The target is a response regulatory domain-containing protein from unclassified Devosia.

Target sequence: MTTLAGKHILVLEDEYLLAMEVVDALEELGAVVVGPAHRIDVALGLLDGSRMDAALLDVNIGGLPSTPVAKRLQDLGIPIVYATGYGVQADVAPGSAIIDKPYTLEQMSAALFTAINGR

Starting nanobody, numbered sequentially along the chain: QVQLQESGGGLVQAGGSLKLSCTASGLSIEYYGMGWFRQIARKKREFVASITPDLGITNYLDSVKGRFIISRDDAKNTLYLQMNSLKPEDTAVYYCAASFNFSPRIREEKVNYWGQGTQVTVSS

Predicted structure:
């Protein structure tokens, strides 16, 4: 049963191998992945050109906070699931979910499903 | 409105070289996966090469690897394909492609924007 079928999900993650695992899992669930972006400027550029149902954002990208992307998503009313590293406190947008790295693909997909559906 | 316009195709003798260009309007290629596909007469369109926006990861069809070089000039909003050591088998219409789903490479079914195509003909 596909829980994310047809949903456009932005993925911002600077670790290439993790990004590929995330893409594979989301596509298995029927999602349309936007990206994955490995830089903040690429994520921002994709937001200008694509429709989004949700985003999975790493809190830090290459040592920089992903805050500019989160701000744009919040302004557009697009729900955010944040992924945080061990010991990192995140400044999150209201109504956002947080998952801790390392996370399971089930944790990720459940958080995205909940964020999209408001549950 | 997004448009991708190829140029640089033509007739060339086997062993020769051509450089294709694809200039985009309505889209900043620096944020997208870019690639080349080709359609050989009476065959399905096939992947030739792609390059990702942020890490610059390239992928090539095995039969062109070492002969073709994909590159991008984001300031000029232009994608290139340098084609060396051309063979009659490379004769095809070559299409520029852009996709927001681009890792590890662009897949034909995920292409968001296609160019009009440019003919490359390699004579014996």
């Amino acid at each position: 049963m596909t829980t994310l079928a047809g949903k456009h999900i932005l993925v911002l993650e600077d670790e290439y191998l993790l990004a590929m695992e995330v893409v594979d899992a989301l596509e298995e669930l029927g999602a349309v992945v936007v990206g994955p972006a490995h830089r903040i400027d690429v994520a921002l550029g994709l937001l200008d050109g694509s429709r989004m149902d949700a985003a999975l954002l790493d809190v830090n990208i290459g040592g920089l906070p992903s805050t500019p992307v989160a701000k744009r998503l919040q302004d557009l009313g697009i729900p955010i699931v944040y992924a945080t590293g061990y010991g990192v406190q995140a400044d999150v947008a209201p109504g956002s979910a947080i998952i801790d790295k390392p996370y399971t693909l089930e944790q990720m997909s459940a958080a995205l499903f909940t964020a999209i559906n408001g549950r | 409105q997004v448009q991708l316009q190829e140029s640089g195709g033509g007739l060339v003798q086997a062993g020769g070289s051509l450089k294709l260009s694809c200039t985009a309007s309505g889209l900043s290629i620096e944020y997208y996966g870019m690639g080349w596909f080709r359609q050989i007469a009476r065959k399905k369109r096939e992947f030739v090469a792609s390059i990702t926006p942020d890490l610059g990861i390239t992928n090539y069809l095995d039969s062109v690897k070492g002969r073709f070089i994909i590159s991008r000039d984001d300031a000029k909003n232009t994608l290139y394909l340098q084609m060396n050591s051309l063979k009659p088998e490379d004769t095809a219409v070559y299409y520029c492609a852009a996709s927001f789903n681009f890792s590890p490479r662009i897949r034909e079914e995920k292409v968001n924007y296609w160019g009009q195509g440019t003919q490359v003909t390699v004579s014996s």

Every structure and binding outcome described here is a computed prediction, not a measurement.

Problem 1. How does N101L, in the nanobody's CDR3, compare with the starting design?

Solution. Predicted affinity decreases sharply. N101 hydrogen-bonds to target E27 and the backbone of target V33. Leucine's side chain can do neither, which may be why the model cannot place the variant reliably. The starting design remains the incumbent, the best so far.

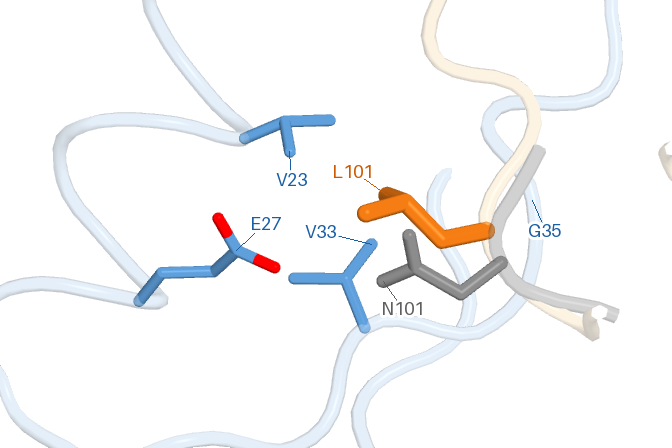
N101L beside target E27 and V33, with the old side chain gray, the new one orange and target residues blue. These views use one predicted model apiece and draw its polar contacts as dashes; some don't hold up in repeat predictions, and the text doesn't count them.

Problem 2. What happens with P53W/L55M/F100Y/Y113F, spanning CDR2 and CDR3?

Solution. It greatly underperforms in silico and is dropped. In the incumbent, L55 rests against target H38, while F100 contacts target V32 and V34 and shares a backbone hydrogen bond with G35. Binder P53 and Y113 only graze the target. No dependable binding mode emerges, and no single change can be blamed.

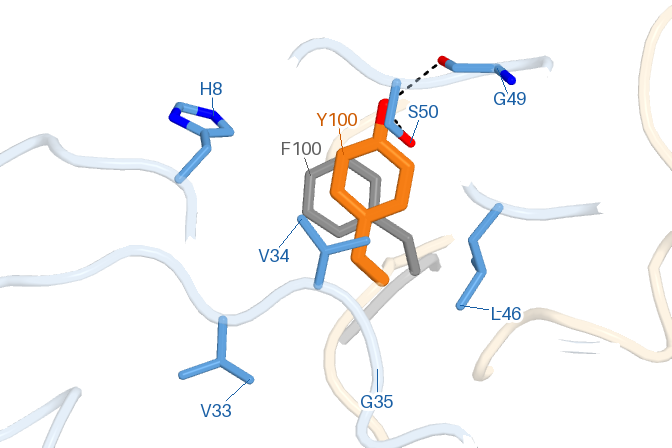
F100Y near target V33, V34, G35 and L46.

Problem 3. Does S103I, in CDR3, help or hurt?

Solution. The variant is far less likely to bind, by the model, so serine stays. S103 lies against target M20 and P36. The bulkier, branched isoleucine may fit poorly there, although its placement is too uncertain to confirm this.

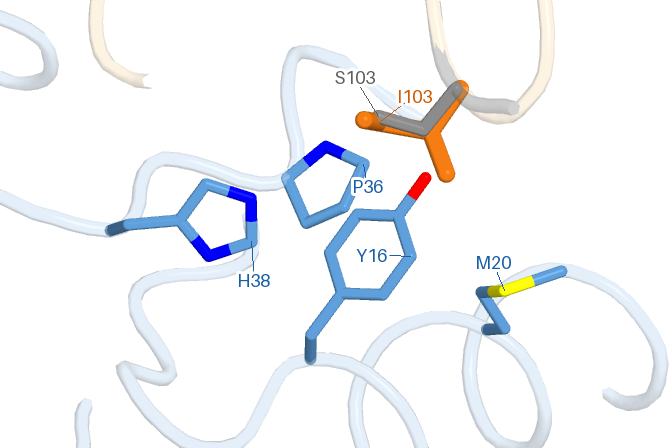
S103I near target M20 and P36.

Problem 4. How does Y31H, in CDR1, fare?

Solution. It is inferior by the score and is not kept. Y31 covers D41, V42 and G45 on a target helix. Histidine keeps V42 and G45 but loses D41, suggesting that the smaller ring spans too little of this surface.

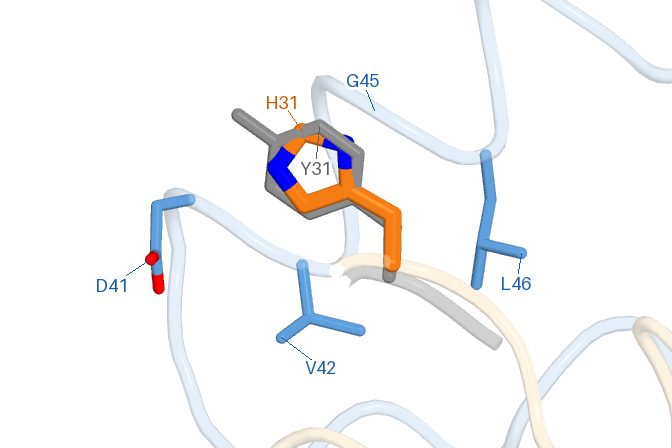
Y31H with target D41, V42 and G45.

Problem 5. What is the effect of L55S, in CDR2?

Solution. Predicted affinity decreases, and the incumbent stands. Leucine leans on target H38, which serine hardly reaches. The likely cost is the loss of nonpolar surface against that loop residue.

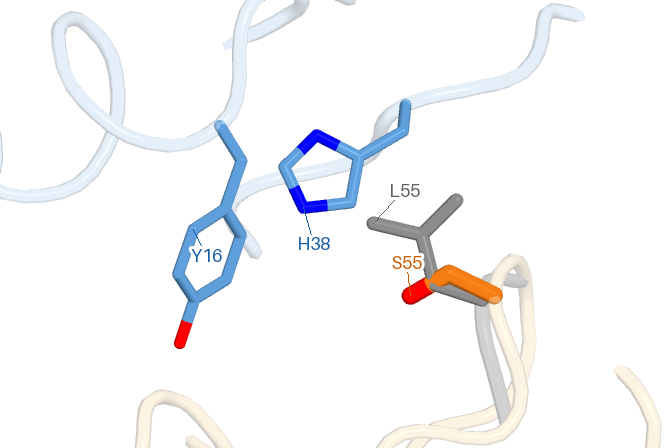
L55S with target Y16 and H38.

Problem 6. This round tries Y31N in CDR1. How does it compare?

Solution. It underperforms by a wide margin in silico and is discarded. Tyrosine's contact with target D41, V42 and G45 gives way to an uncertain complex. Taken with Y31H, this suggests that a broad aromatic ring matters: shrinking it hurts, and removing it hurts more.

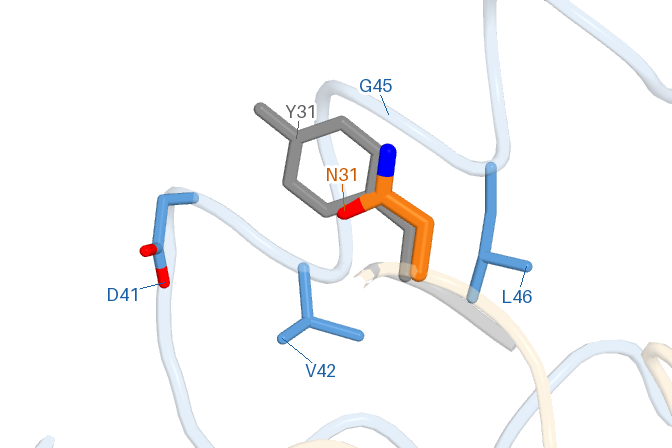
Y31N with target D41, V42 and G45.

Problem 7. What follows from F102I, in CDR3?

Solution. The variant is far inferior by the score, so phenylalanine stays. F102 lies over target G35 and P36, with a backbone hydrogen bond to G35. With isoleucine, the model settles on no clear arrangement. Both are hydrophobic, so shape may be responsible, since isoleucine branches right beside the backbone.

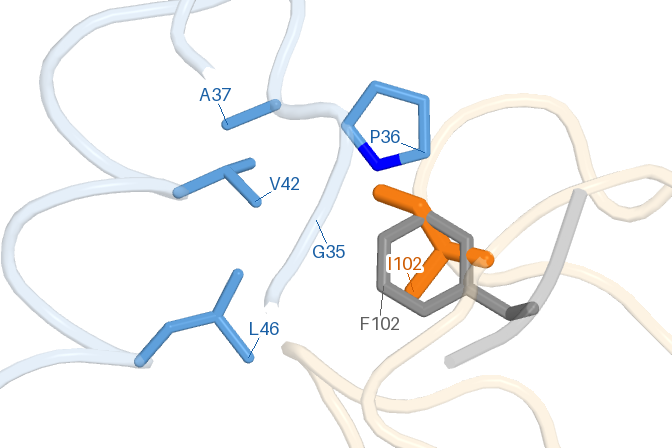
F102I near target G35, P36 and L46.

Problem 8. How does the design respond to D54R, in CDR2?

Solution. Predicted affinity decreases steeply, and the change is rejected. D54 sits against target H38, R39 and V42, hydrogen-bonding to the H38–R39 loop. Arginine yields no trustworthy complex, plausibly because it replaces a hydrogen-bond acceptor with a long, positive side chain near target R39.

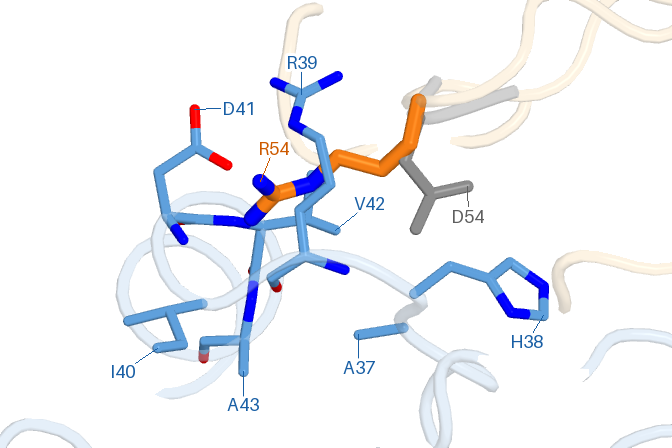
D54R, laid onto the earlier design's pose, with target H38, R39 and V42.

Problem 9. What does S103L do in CDR3?

Solution. It underperforms in silico, though less severely than S103I, and is set aside. Again the model cannot position the nanobody with confidence. The spot serine occupies beside target M20 and P36 seems to disfavor larger aliphatic side chains.

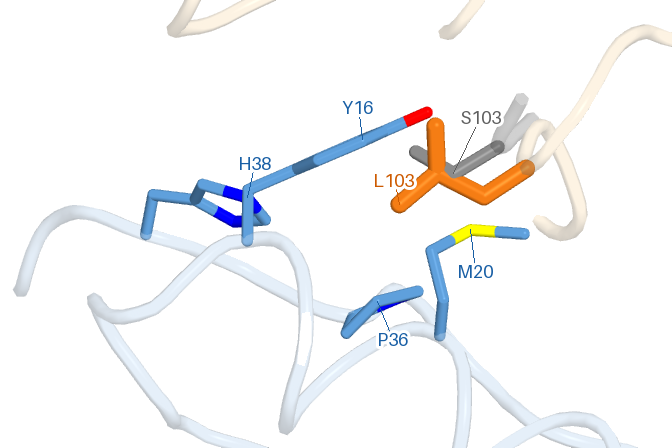
S103L near target M20 and P36.

Problem 10. Does F100R, in CDR3, help or hurt?

Solution. Predicted affinity increases greatly, and this variant becomes the incumbent. Arginine keeps the contact with target V34 and the backbone bond to G35, trades V32 for L46, and adds a hydrogen bond to the backbone of target R51. Binder Y32 also gains a hydrogen bond to target D48. Arginine probably suits this site because its long stem supplies packing while its tip donates hydrogen bonds.

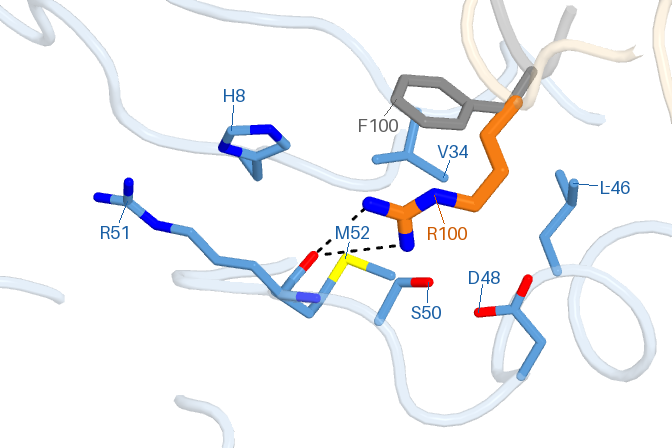
F100R with target V34, L46, D48 and R51.

Problem 11. How does S103R, in CDR3, fare against this incumbent?

Solution. It is much less likely to bind, by the model, and is not adopted. Arginine leaves target M20 and P36 for V23 and forms salt bridges with target D24 and E27. Binder R100 gains a salt bridge to target D48, and F102 reaches target A37 and V42. However, Y32 loses target L46, and R100 loses its bond to target R51. With such gains, the contacts do not readily explain the drop.

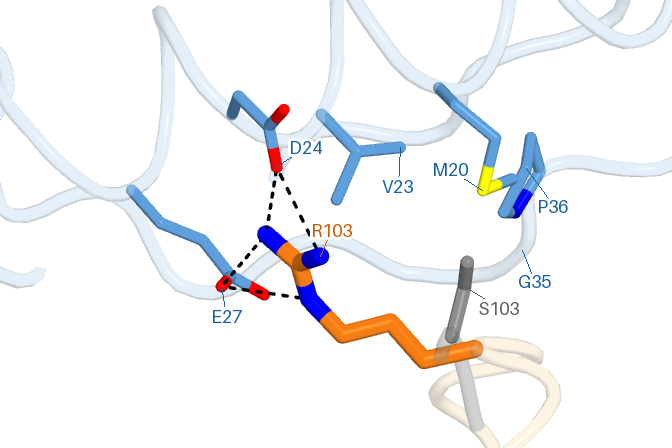
S103R with target M20, V23, D24 and E27.

Problem 12. What happens with Y32K/R100F/I106P/E109S, spanning CDR1 and CDR3?

Solution. The set is markedly inferior by the score, and the incumbent holds. Lysine gives up Y32's contact with target L46 and hydrogen bond to D48. Phenylalanine retains target G35 and L46 and adds G49 and S50, but loses V34 and the bond to R51. Binder S103 also parts from target M20 and P36, while positions 106 and 109 make no lasting contact before or after. The losses at 32 and 100 are plausible causes, but this round cannot separate them.

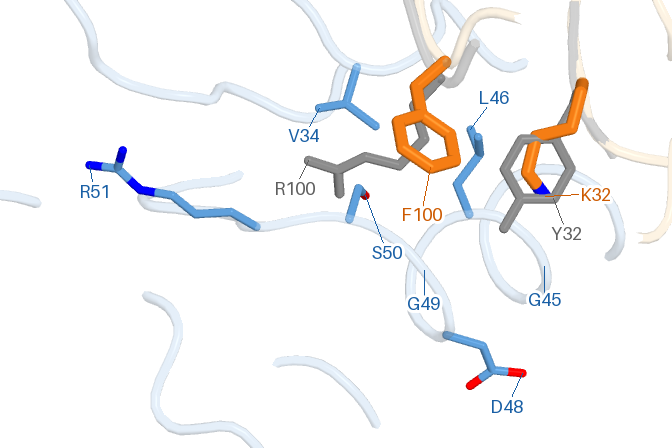
R100F and Y32K with target V34, L46, D48 and R51.

Problem 13. What is the effect of D54E, in CDR2?

Solution. It outperforms the incumbent in silico and replaces it. Glutamate preserves the hydrogen bonds to the backbone of target H38 and R39, and extends packing from H38 and V42 to include A37 and R39. The same charge with longer reach apparently fits this loop better, even though binder Y32 and F102 lose target L46 and F102 loses its backbone bond to G35.

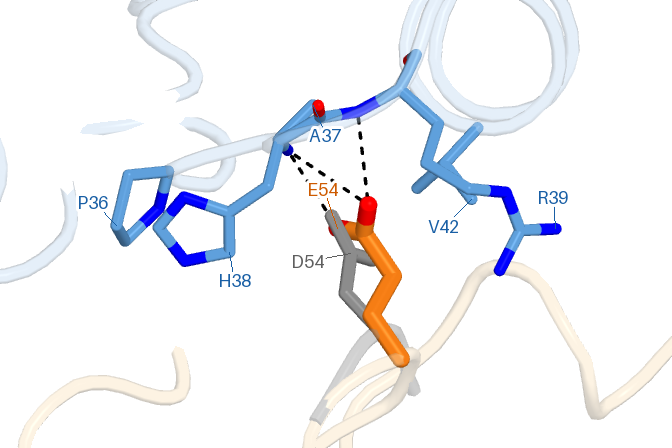
D54E with target A37, H38, R39 and V42.

Problem 14. What follows from R100L, in CDR3?

Solution. Predicted affinity decreases drastically, so arginine stays. The model finds no convincing placement for the variant. Leucine is shorter and cannot reproduce arginine's hydrogen bond to the target R51 backbone, suggesting that hydrophobicity alone is insufficient beside target V34 and L46.

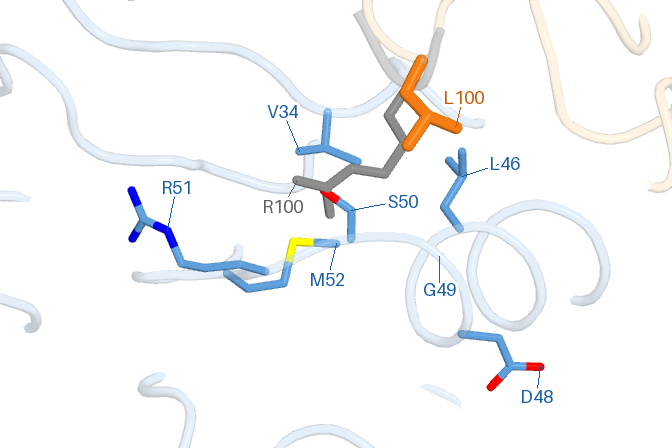
R100L with target V34, L46 and R51.

Problem 15. How does G56D/F102L/S103R/I106M, spanning CDR2 and CDR3, compare?

Solution. It is superior by the score and becomes the incumbent. L102 keeps target G35 and P36 while recovering L46 and the backbone bond to G35. R103 again exchanges target M20 and P36 for V23 and salt bridges to D24 and E27. Binder positions 56 and 106 still make no stable contact.

Elsewhere, Y32 regains target L46 and Y113 hydrogen-bonds to target D48. L55 loses target H38, and R100 and N101 lose their bonds to the target backbone at R51 and V33, respectively. Since S103R alone fares badly in round 11, its effect may depend on its companions or on E54. No individual change can take the credit.

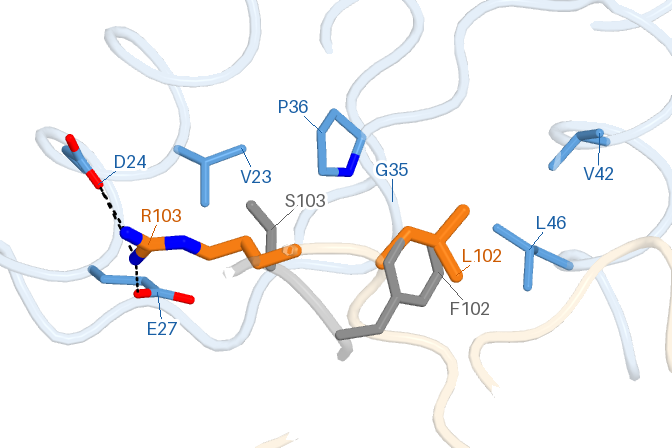
S103R and F102L with target D24, E27, G35, P36 and L46.

The best design overall carries D54E/G56D/F100R/F102L/S103R/I106M. It far outperforms the start in silico, and its interface is predicted with confidence.

Final sequence: QVQLQESGGGLVQAGGSLKLSCTASGLSIEYYGMGWFRQIARKKREFVASITPELDITNYLDSVKGRFIISRDDAKNTLYLQMNSLKPEDTAVYYCAASRNLRPRMREEKVNYWGQGTQVTVSS

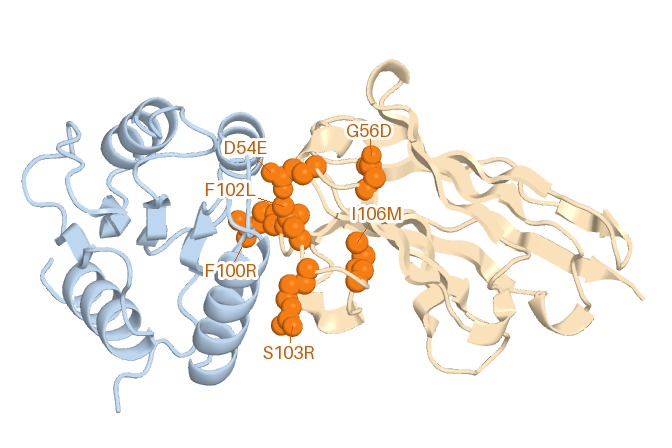
The whole final complex, with the target pale blue, the binder pale orange and side chains that differ from the start as orange spheres.

The predictions favor arginine at binder position 100, lying against target V34 and L46, and glutamate at 54, bonding to the backbone of target H38 and R39. Each is supported by a change made alone. They also favor a broad aromatic ring at 31 against the target helix, a hydrogen-bonding side chain at 101 facing target E27, and leucine over serine at 55.

With less direct support, the modelled interface uses tyrosines at 32 and 113 to bond to target D48, leucine at 102 over target G35 and P36, and arginines at 103 and 107 against the acidic helix bearing target D24 and E27. Binder I57 and P104 add nonpolar contact with target Y16 and M20, respectively.

The predictions argue against arginine at binder position 54, smaller residues at 31, leucine at 100 or 101, isoleucine at 102, and isoleucine or leucine at 103. Arginine at 103 is favored only in combination, so new salt bridges alone are no assurance of higher predicted affinity.